# Designing a minibinder against the toxin RelE

The target is RelE, the toxin of a bacterial addiction module, or toxin–antitoxin pair. Its binding site combines a strand near the N terminus, the helices flanking that strand, and a helix near the C terminus.

Target sequence: MQTIVELPEFIRASEGLFSDEEKRSLINYLAVHPQSGDLIRGTGGIRKLRWAIQGKGKSGGARVIYYYHNETIPLFLLTAFGKNEKANISPAERNDLAKLTNLLQKHYGDKNE

The binder is a 63-residue miniprotein whose third strand and helix face this site.

Starting binder sequence: MKKIKSAEFRIYDGGVEFIIIFSLKNGEYKVKFYADKSDIEKAKKKYKPIIELLFEIFEFLER

Computed backbone of the complex, before any changes:
């Protein structure tokens, strides 16, 4: 069973993007398909998943940014944004996320090396 | 001083949602995570490592 954790930025961002029903569907999907998102190069395990949101139609879909390593570490929902909000994470955001993944990998990765 | 300010849970049709508020020197940080209903009695032991990791994450983000 994959544990899924919503971090504060995801909680804040998701309140404007997802209904409660849509968020539960997203969480259930990731619990079964944790590697479904595209790996973001240079981040050490962060993925971007496109997720349709009913109230916005196809063009108003969301992007979910999350970290997944394996079943022994929680899947962390990091942030989300709408397609119209921005096209991608910025270089500064990418660097911040890479620092976070280094922390997560150091905490758990020491057991794998 | 860091600590858990509050911990609440909510039962839903697929399990249990935990809402935890961490208090660190620069502010409060809200986290949600989801567990099976069968895990409630084992929550302290099962989720303690997750709680400790979350403290480290928030301390890192405050830097």
């Amino acid at each position: 069973m994959q544990t899924i954790v919503e971090l504060p930025e995801f909680i804040r961002a998701s309140e404007g993007l997802f209904s409660d029903e849509e968020k539960r569907s997203l969480i259930n999907y990731l619990a079964v398909h944790p590697q479904s998102g595209d790996l973001i190069r240079g981040t050490g395990g962060i993925r971007k998943l496109r997720w349709a949101i009913q109230g916005k139609g196809k063009s108003g879909g969301a992007r979910v940014i999350y970290y997944y390593h394996n079943e022994t570490i929680p899947l962390f929902l990091l942030t989300a944004f709408g397609k119209n909000e921005k096209a991608n994470i910025s270089p500064a955001e990418r660097n911040d996320l890479a620092k976070l993944t280094n922390l997560l990998q150091k905490h758990y990765g020491d057991k794998n090396e | 001083m860091k600590k858990i300010k509050s911990a609440e849970f909510r039962i839903y049709d697929g399990g249990v949602e935990f809402i935890i508020i961490f208090s660190l020197k620069n502010g409060e940080y809200k986290v949600k995570f989801y567990a099976d209903k069968s895990d409630i009695e084992k929550a302290k032991k099962k989720y303690k490592p997750i709680i400790e990791l979350l403290f480290e994450i928030f301390e890192f983000l405050e830097r």

All structures and binding outcomes here are model predictions, and experiments might show something different. Each round mutates the baseline, meaning the best design so far, and is compared with it. Mutations are always in the binder, and target residues are identified as such.

## The binder's helix and pairing strand

Round 1 combines Phe33Tyr and Ile57Asn, and the change seems to hurt predicted binding badly. In the baseline, Phe33 on the third strand rests on target Val5, while Ile57 on the helix sits among target Phe76, Leu100, Leu103 and Leu104. The variant cannot be placed reliably on the target. Both mutations bring polar groups to hydrophobic surfaces, where shedding water is costly, so either could be responsible. Neither is kept.

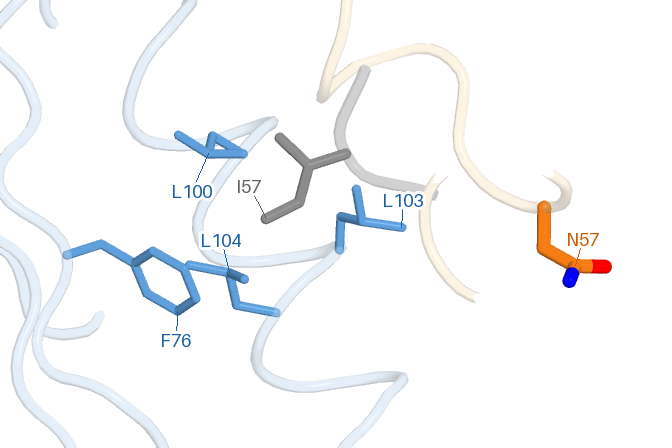
Ile57Asn, overlaid on the baseline's pose, with the old side chain in gray, the new one in orange, and target Phe76, Leu100, Leu103 and Leu104 in blue. Each close-up shows one of several predicted models, with close polar atoms joined by dashes; the discussion ignores those that don't recur across predictions.

Following Val31Phe and Tyr34Asn in round 2, the target is expected to be bound far worse than by the baseline, which stays. Both sites lie on the third strand. Val31 grazes target Val5, Glu6, Pro8 and Ile11. Tyr34 pairs its backbone with target Ile4, hydrogen-bonds to target Glu6 and lies against target Ile27. No dependable binding geometry emerges for the variant, but phenylalanine may crowd the paired strands, and asparagine may be too short to replace the tyrosine ring.

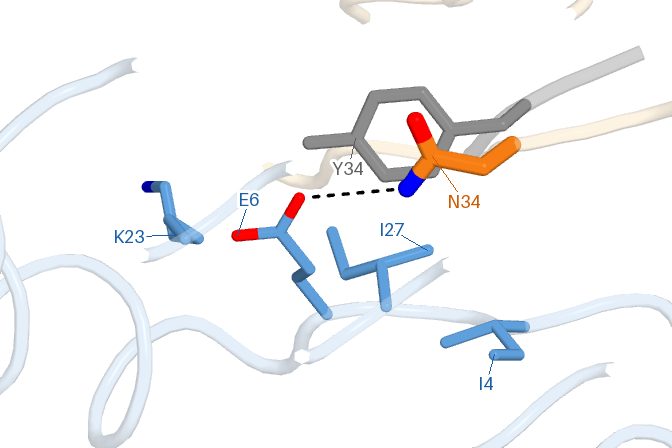
Tyr34Asn beside target Ile4, Glu6, Lys23 and Ile27.

In round 3, the Ile50Val and Ile57Pro variant's predicted affinity sinks far below the baseline's, and the pair is dropped. Ile50, on the helix, normally meets target Pro74, and Ile57 occupies the patch around target Phe76 and Leu100. The variant's placement is uncertain. Proline lacks the backbone NH that a helix uses for hydrogen bonding, making it the likelier culprit, although the shorter valine may contribute.

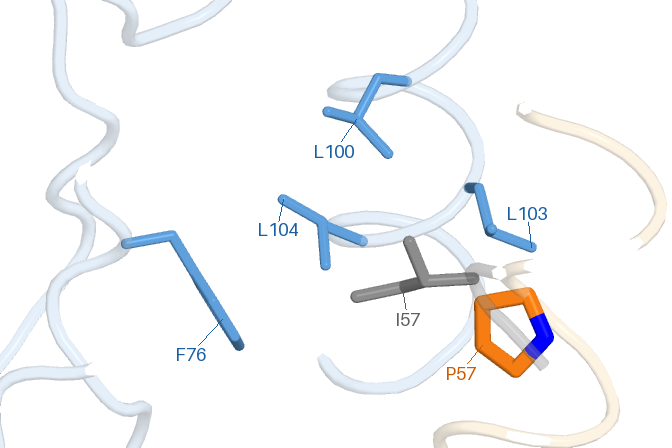
Ile57Pro, overlaid on the baseline's pose, with target Phe76, Leu100, Leu103 and Leu104.

## The two ends of the target chain

Round 4 applies Gly15Met and Val31Ala, yielding a binder predicted to be tighter. Gly15, on the second strand, has no lasting contact, whereas methionine reaches target Met1. Alanine at 31 still brushes target Glu6 and Ile11 but withdraws from target Val5 and Pro8. The gain could come from added hydrophobic contact, from relieved crowding, or from both. The two mutations enter the baseline.

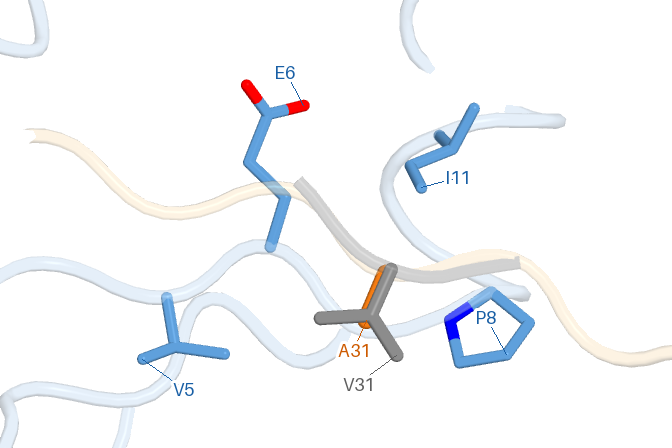
Val31Ala with target Val5, Glu6, Pro8 and Ile11.

Round 5 tests Met15Arg and Phe60Ser. The predicted direction for binding is essentially none, so the baseline stands. Arginine preserves the contact with target Met1 and hydrogen-bonds to the backbone of target Gln2, while binder Asp36 gains a bond to the backbone of target Met1. On the helix, Phe60 covers target Lys99 and Leu103, but serine only skims the latter. A gain at one end may offset a loss at the other.

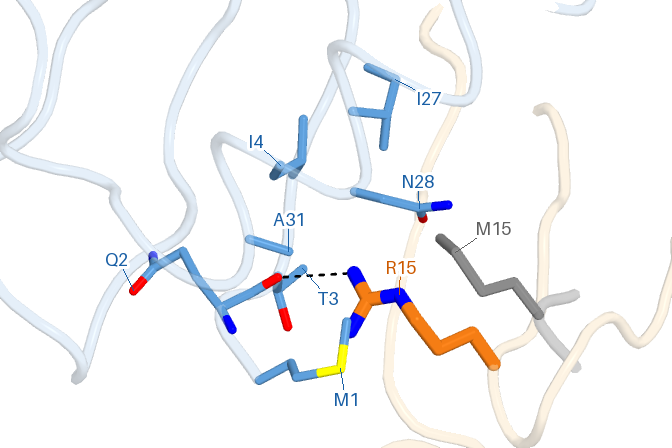
Met15Arg near target Met1, Gln2, Ile27 and Ala31.

Per the model, binding after Phe60Met in round 6 moves neither up nor down appreciably. Methionine retains the contacts with target Lys99 and Leu103 and also reaches target Leu100. A flexible hydrophobic chain apparently serves about as well as the ring here, and an additional contact need not bring an advantage. The baseline keeps Phe60.

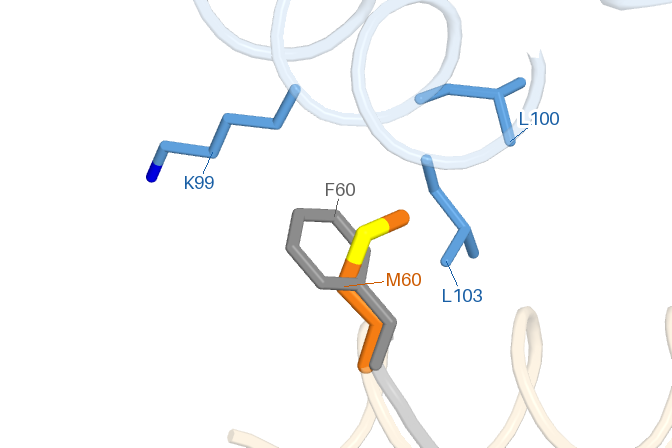
Phe60Met against target Lys99, Leu100 and Leu103.

## Along the target's N-terminal strand and adjoining helix

In round 7, the Asp36Ile and Phe58Trp change seems to hurt modelled binding severely, and it is discarded. Asp36, on the third strand, lightly touches target Met1, and Phe58, on the helix, leans on target Pro8. The variant has no trustworthy pose from which to read new contacts. Tryptophan might be too bulky beside the proline, or position 36 might prefer a polar side chain.

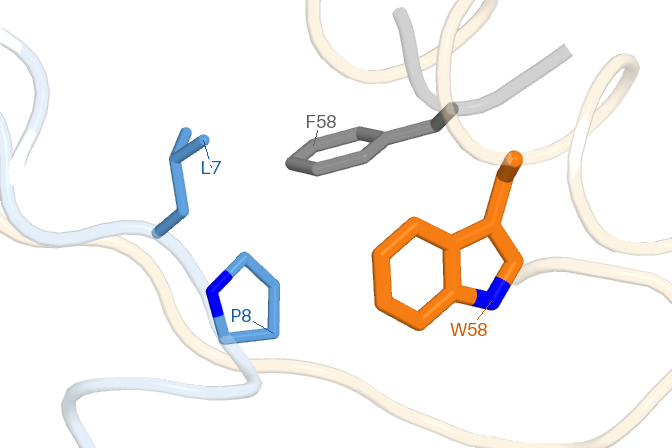
Phe58Trp beside target Leu7 and Pro8.

Following Asn26Lys and Phe33Ile in round 8, the target is predicted to be bound better than by the baseline, and both are carried forward. Position 26 lies in a loop and makes no persistent target contact with either side chain. Isoleucine at 33 meets target Val5, just as phenylalanine does. The contacts do not explain the gain, though β-branched residues such as isoleucine generally suit strands.

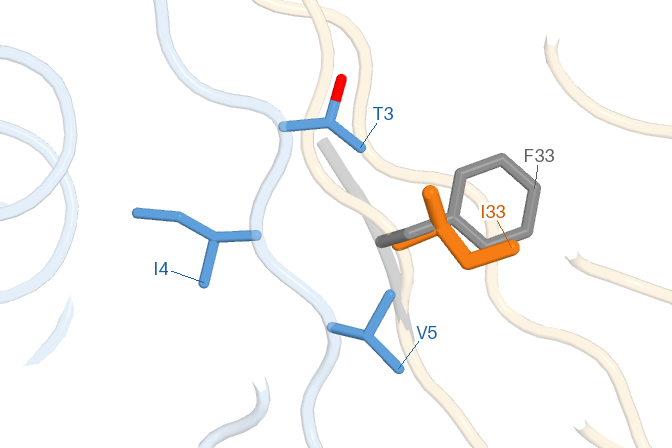
Phe33Ile alongside target Thr3, Ile4 and Val5.

In round 9, the Lys30Leu and Tyr47Leu variant's computed affinity rises above the baseline's. Position 30, on the third strand, lies against target Ile11 before and after, and leucine plausibly offers a better hydrophobic partner than lysine. Position 47 on the helix has no stable target contact, so any effect there is presumably indirect. This variant becomes the baseline.

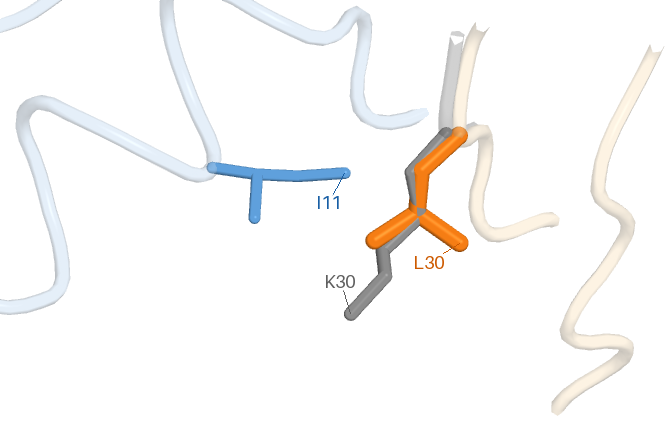
Lys30Leu next to target Ile11.

## The target's C-terminal helix and the binder's sheet

Round 10 applies Gly14Asn, Ile33Val, Leu53Ile and Phe60Met, yielding a tighter binder in the prediction. Asn14 brings a previously unengaged loop position against target Met1, and Val33 maintains the contact with target Val5. On the helix, Leu53 meets target Phe76 and Leu104, whereas Ile53 lies along target Leu103, Leu104, His107 and Tyr108. Met60 again adds target Leu100. Nearby, binder Glu56 gains target Leu103, and binder Ile57 loses target Leu104.

Broader coverage of the target's C-terminal helix is a plausible explanation, but no single mutation can claim the gain, and Phe60Met alone was neutral earlier. All four are kept.

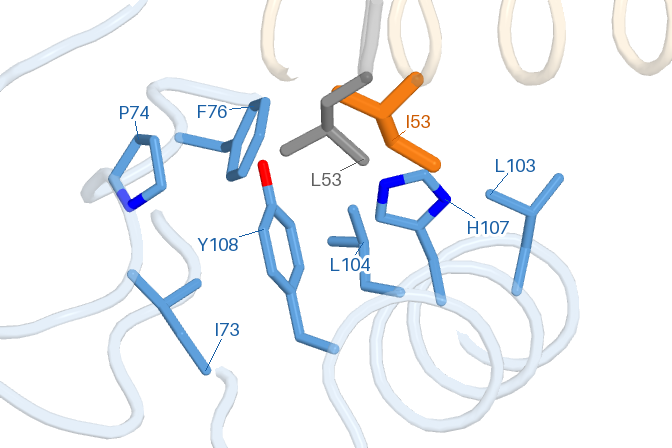
Leu53Ile among target Phe76, Leu103, Leu104, His107 and Tyr108.

Round 11 tests Ile11Glu and Asp36Glu. The computed direction for binding is roughly level, and neither is adopted. Binder position 11, on the first strand, has no regular contact with the target in either form. Glutamate at 36 rests on target Met1 as aspartate now does. With the same charge and the same partner there, little change is unsurprising.

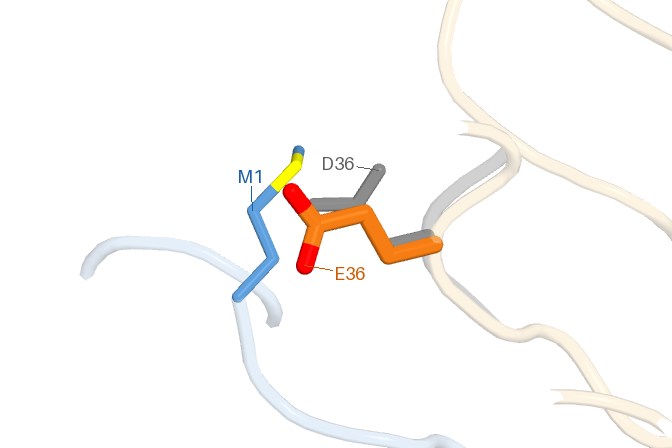
Asp36Glu next to target Met1.

Per the model, binding after Tyr34Arg and Ala35Gly in round 12 moves downward, leaving the baseline in place. Arginine keeps the backbone pairing with target Ile4 and the contact with target Ile27, and it finds a hydrogen bond to target Asn28. However, it gives up tyrosine's close fit against target Ile4 and Glu6, along with the hydrogen bond to that glutamate. Gly35 loses a faint contact with target Thr3 and may loosen the strand. The new bond apparently cannot repay these combined costs.

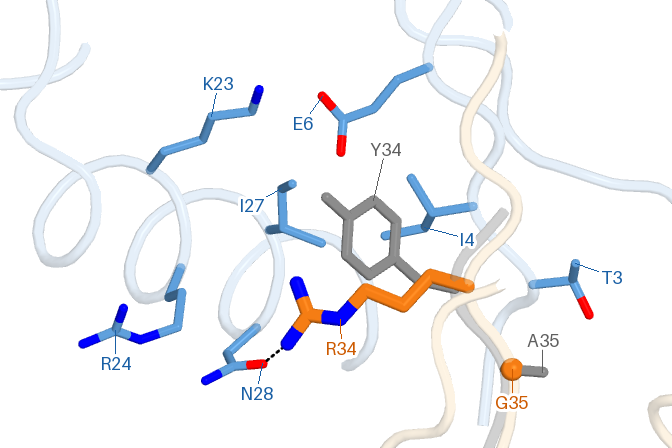
Tyr34Arg and Ala35Gly with target Thr3, Ile4, Glu6, Ile27 and Asn28.

## The flanks of the binder's helix

In round 13, the Tyr29Trp and Leu54Ile change seems to hurt predicted binding, and it is set aside. Tryptophan, on the third strand, turns a glancing contact with target Pro8 into a fuller one. Position 54 on the helix touches target Val5 either way, but neighboring Ile53 loses target Leu103 and Leu104. The cost may therefore lie in a small shift of the binder's helix.

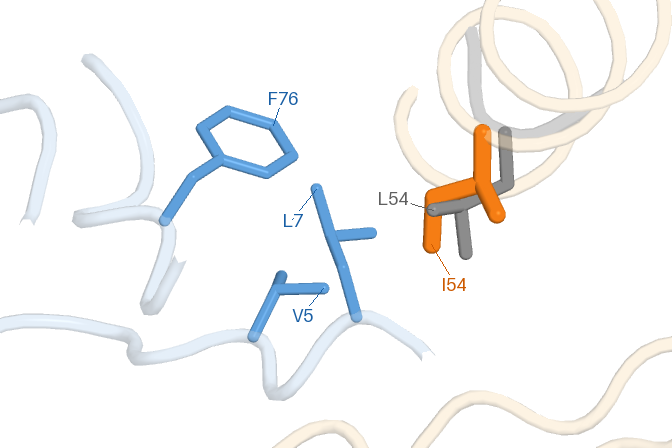
Leu54Ile with target Val5, Leu7 and Phe76.

Following Glu56Asp and Phe58Val in round 14, the target is expected to be bound worse than by the baseline. Asp56 retains the contact with target Leu103 and adds a hydrogen bond to target His107, while binder Tyr12 bonds to the backbone of target Arg24. Val58 still meets target Pro8, with a smaller side chain. Binder Ile53 again parts from target Leu103 and Leu104, suggesting that the polar gains do not compensate for poorer hydrophobic fit. Neither mutation is retained.

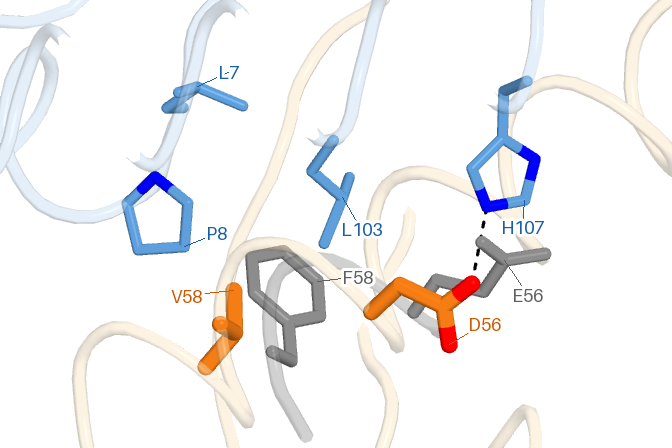
Glu56Asp and Phe58Val with target Leu7, Pro8, Leu103 and His107.

In round 15, the Asp36Ala and Pro49Thr variant's modelled affinity falls below that of the baseline, which is kept. Alanine still touches target Met1. On the helix, Pro49 only grazes target His107, whereas threonine settles against target Tyr108. Binder Ile50 replaces Leu54 against target Val5, and binder Ile53 once more loses target Leu103 and Leu104. Removing the proline may reseat the helix unfavorably, though the lost charge at 36 could also matter.

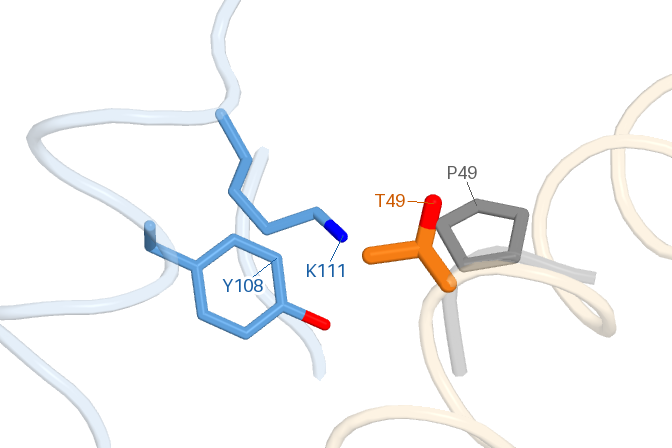
Pro49Thr near target Tyr108 and Lys111.

Round 16 applies Leu30Ile and Phe58Ile, yielding a binder predicted to be looser, so the baseline holds. Position 30 still meets target Ile11, position 58 still meets target Pro8, and binder Ile53 gains target Phe76. These contacts do not account for the decline. One possibility is that phenylalanine's flat face fits the proline ring better than a branched side chain does.

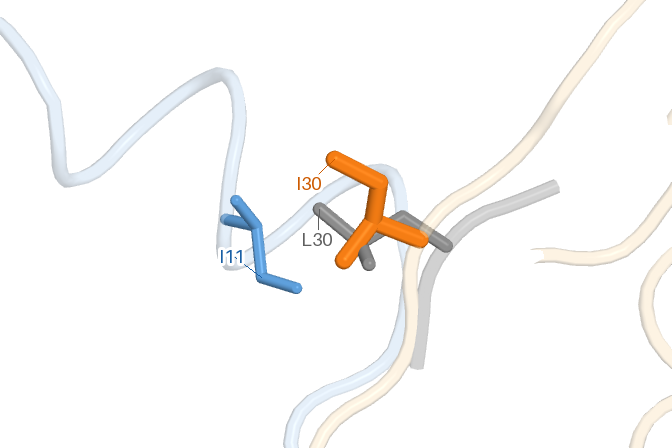
Leu30Ile next to target Ile11.

## The paired strands and their surroundings

Round 17 tests Ala35Ile. The predicted direction for binding is upward, and Ile35 joins the baseline. Like alanine, it only brushes target Thr3, so its own contact explains little. Elsewhere, binder Tyr12 gains target Ile27, binder Met15 moves from target Ile27 to target Ala31, and binder Asp36 hydrogen-bonds to the backbone of target Met1. The mutation is isolated and earns the credit, perhaps because a β-branched residue steadies the strand and adjusts how the sheet sits.

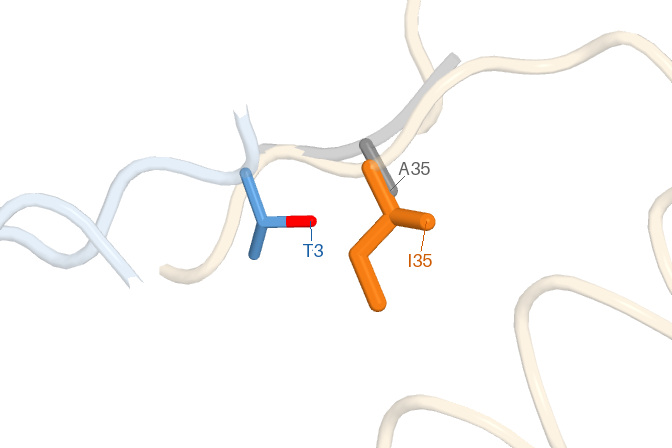
Ala35Ile beside target Thr3.

Per the model, binding after Lys32Glu, Tyr34Glu, Ile50Tyr and Ile57Leu in round 18 moves sharply downward. On the third strand, Lys32 sits near the like-charged target Lys23, and glutamate turns that encounter into a salt bridge. Yet Glu32 and Glu34 both put negative charge beside target Glu6, and tyrosine's hydrogen bond to it disappears, although the backbone pairing survives.

Tyr50 keeps target Pro74 and adds target Thr3, while Leu57 trades target Phe76 for target Leu103 and Leu104. Binder Asp13 also loses its salt bridge to target Arg24. Charge repulsion is a likely contributor, but the effects cannot be separated, and all four mutations are dropped.

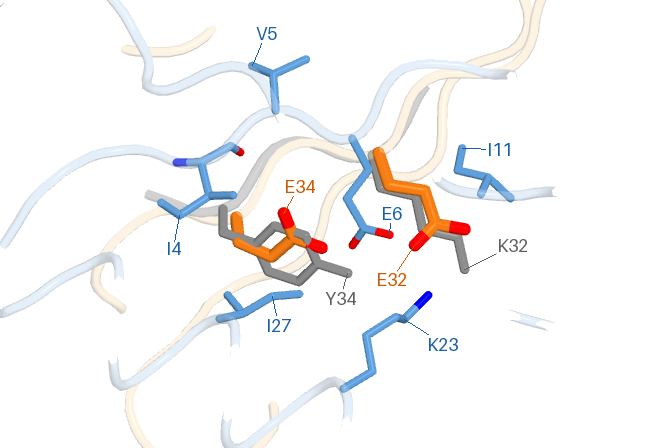
Tyr34Glu and Lys32Glu with target Ile4, Glu6, Ile11, Lys23 and Ile27.

In round 19, the Lys32Gly and Ile57Gln change seems to hurt computed binding, and it is not kept. Glycine preserves the backbone bond to target Glu6 but has no side chain to lay across target Glu6 and Ile11. Gln57 holds target Leu100 while losing target Phe76, and binder Met60 comes away from target Leu100 and Leu103. Thinner hydrophobic contact along both strand and helix is a reasonable explanation.

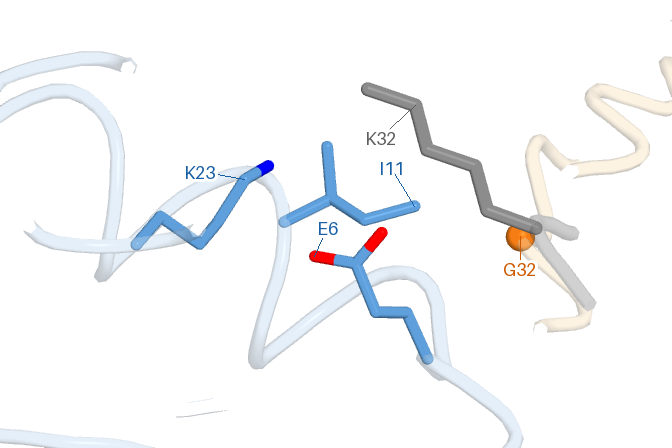
Lys32Gly with target Glu6, Ile11 and Lys23.

## The interface as a whole

The best design is the baseline established in round 17, which is predicted to bind far better than the start and has a confidently modelled interface. Relative to the start, it carries Gly14Asn, Gly15Met, Asn26Lys, Lys30Leu, Val31Ala, Phe33Val, Ala35Ile, Tyr47Leu, Leu53Ile and Phe60Met.

Final binder sequence: MKKIKSAEFRIYDNMVEFIIIFSLKKGEYLAKVYIDKSDIEKAKKKLKPIIEILFEIFEMLER

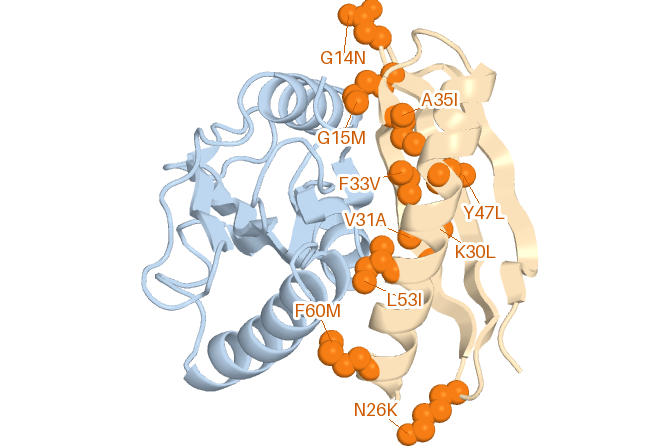
The final complex, with the target in pale blue, the binder in pale orange, and side chains that differ from the start as orange spheres.

The predictions favor a binder strand that pairs with target Glu6 and Ile4 through positions 32 and 34, with lysine's long chain at 32 and tyrosine at 34. Around them, the preferred designs have leucine at 30 against target Ile11, a small residue at 31, and β-branched residues at 33 and 35. Binder Asn14, Met15 and Asp36 gather around target Met1, while binder Asp13 pairs with target Arg24.

On the binder's helix, the predictions favor a continuous hydrophobic face. Ile53 and Ile57 cover the target's C-terminal helix and target Phe76, with methionine or phenylalanine at 60. Ile50, Leu54 and Phe58 meet target Pro74, Val5 and Pro8, respectively.

Most of these preferences come from combined mutations and remain tentative. With that caution, the predictions argue against polar residues or proline at 57, glycine in the pairing strand, added negative charge beside target Glu6, replacement of Tyr34 or Phe58, and changes that pull Ile53 away from target Leu103 and Leu104.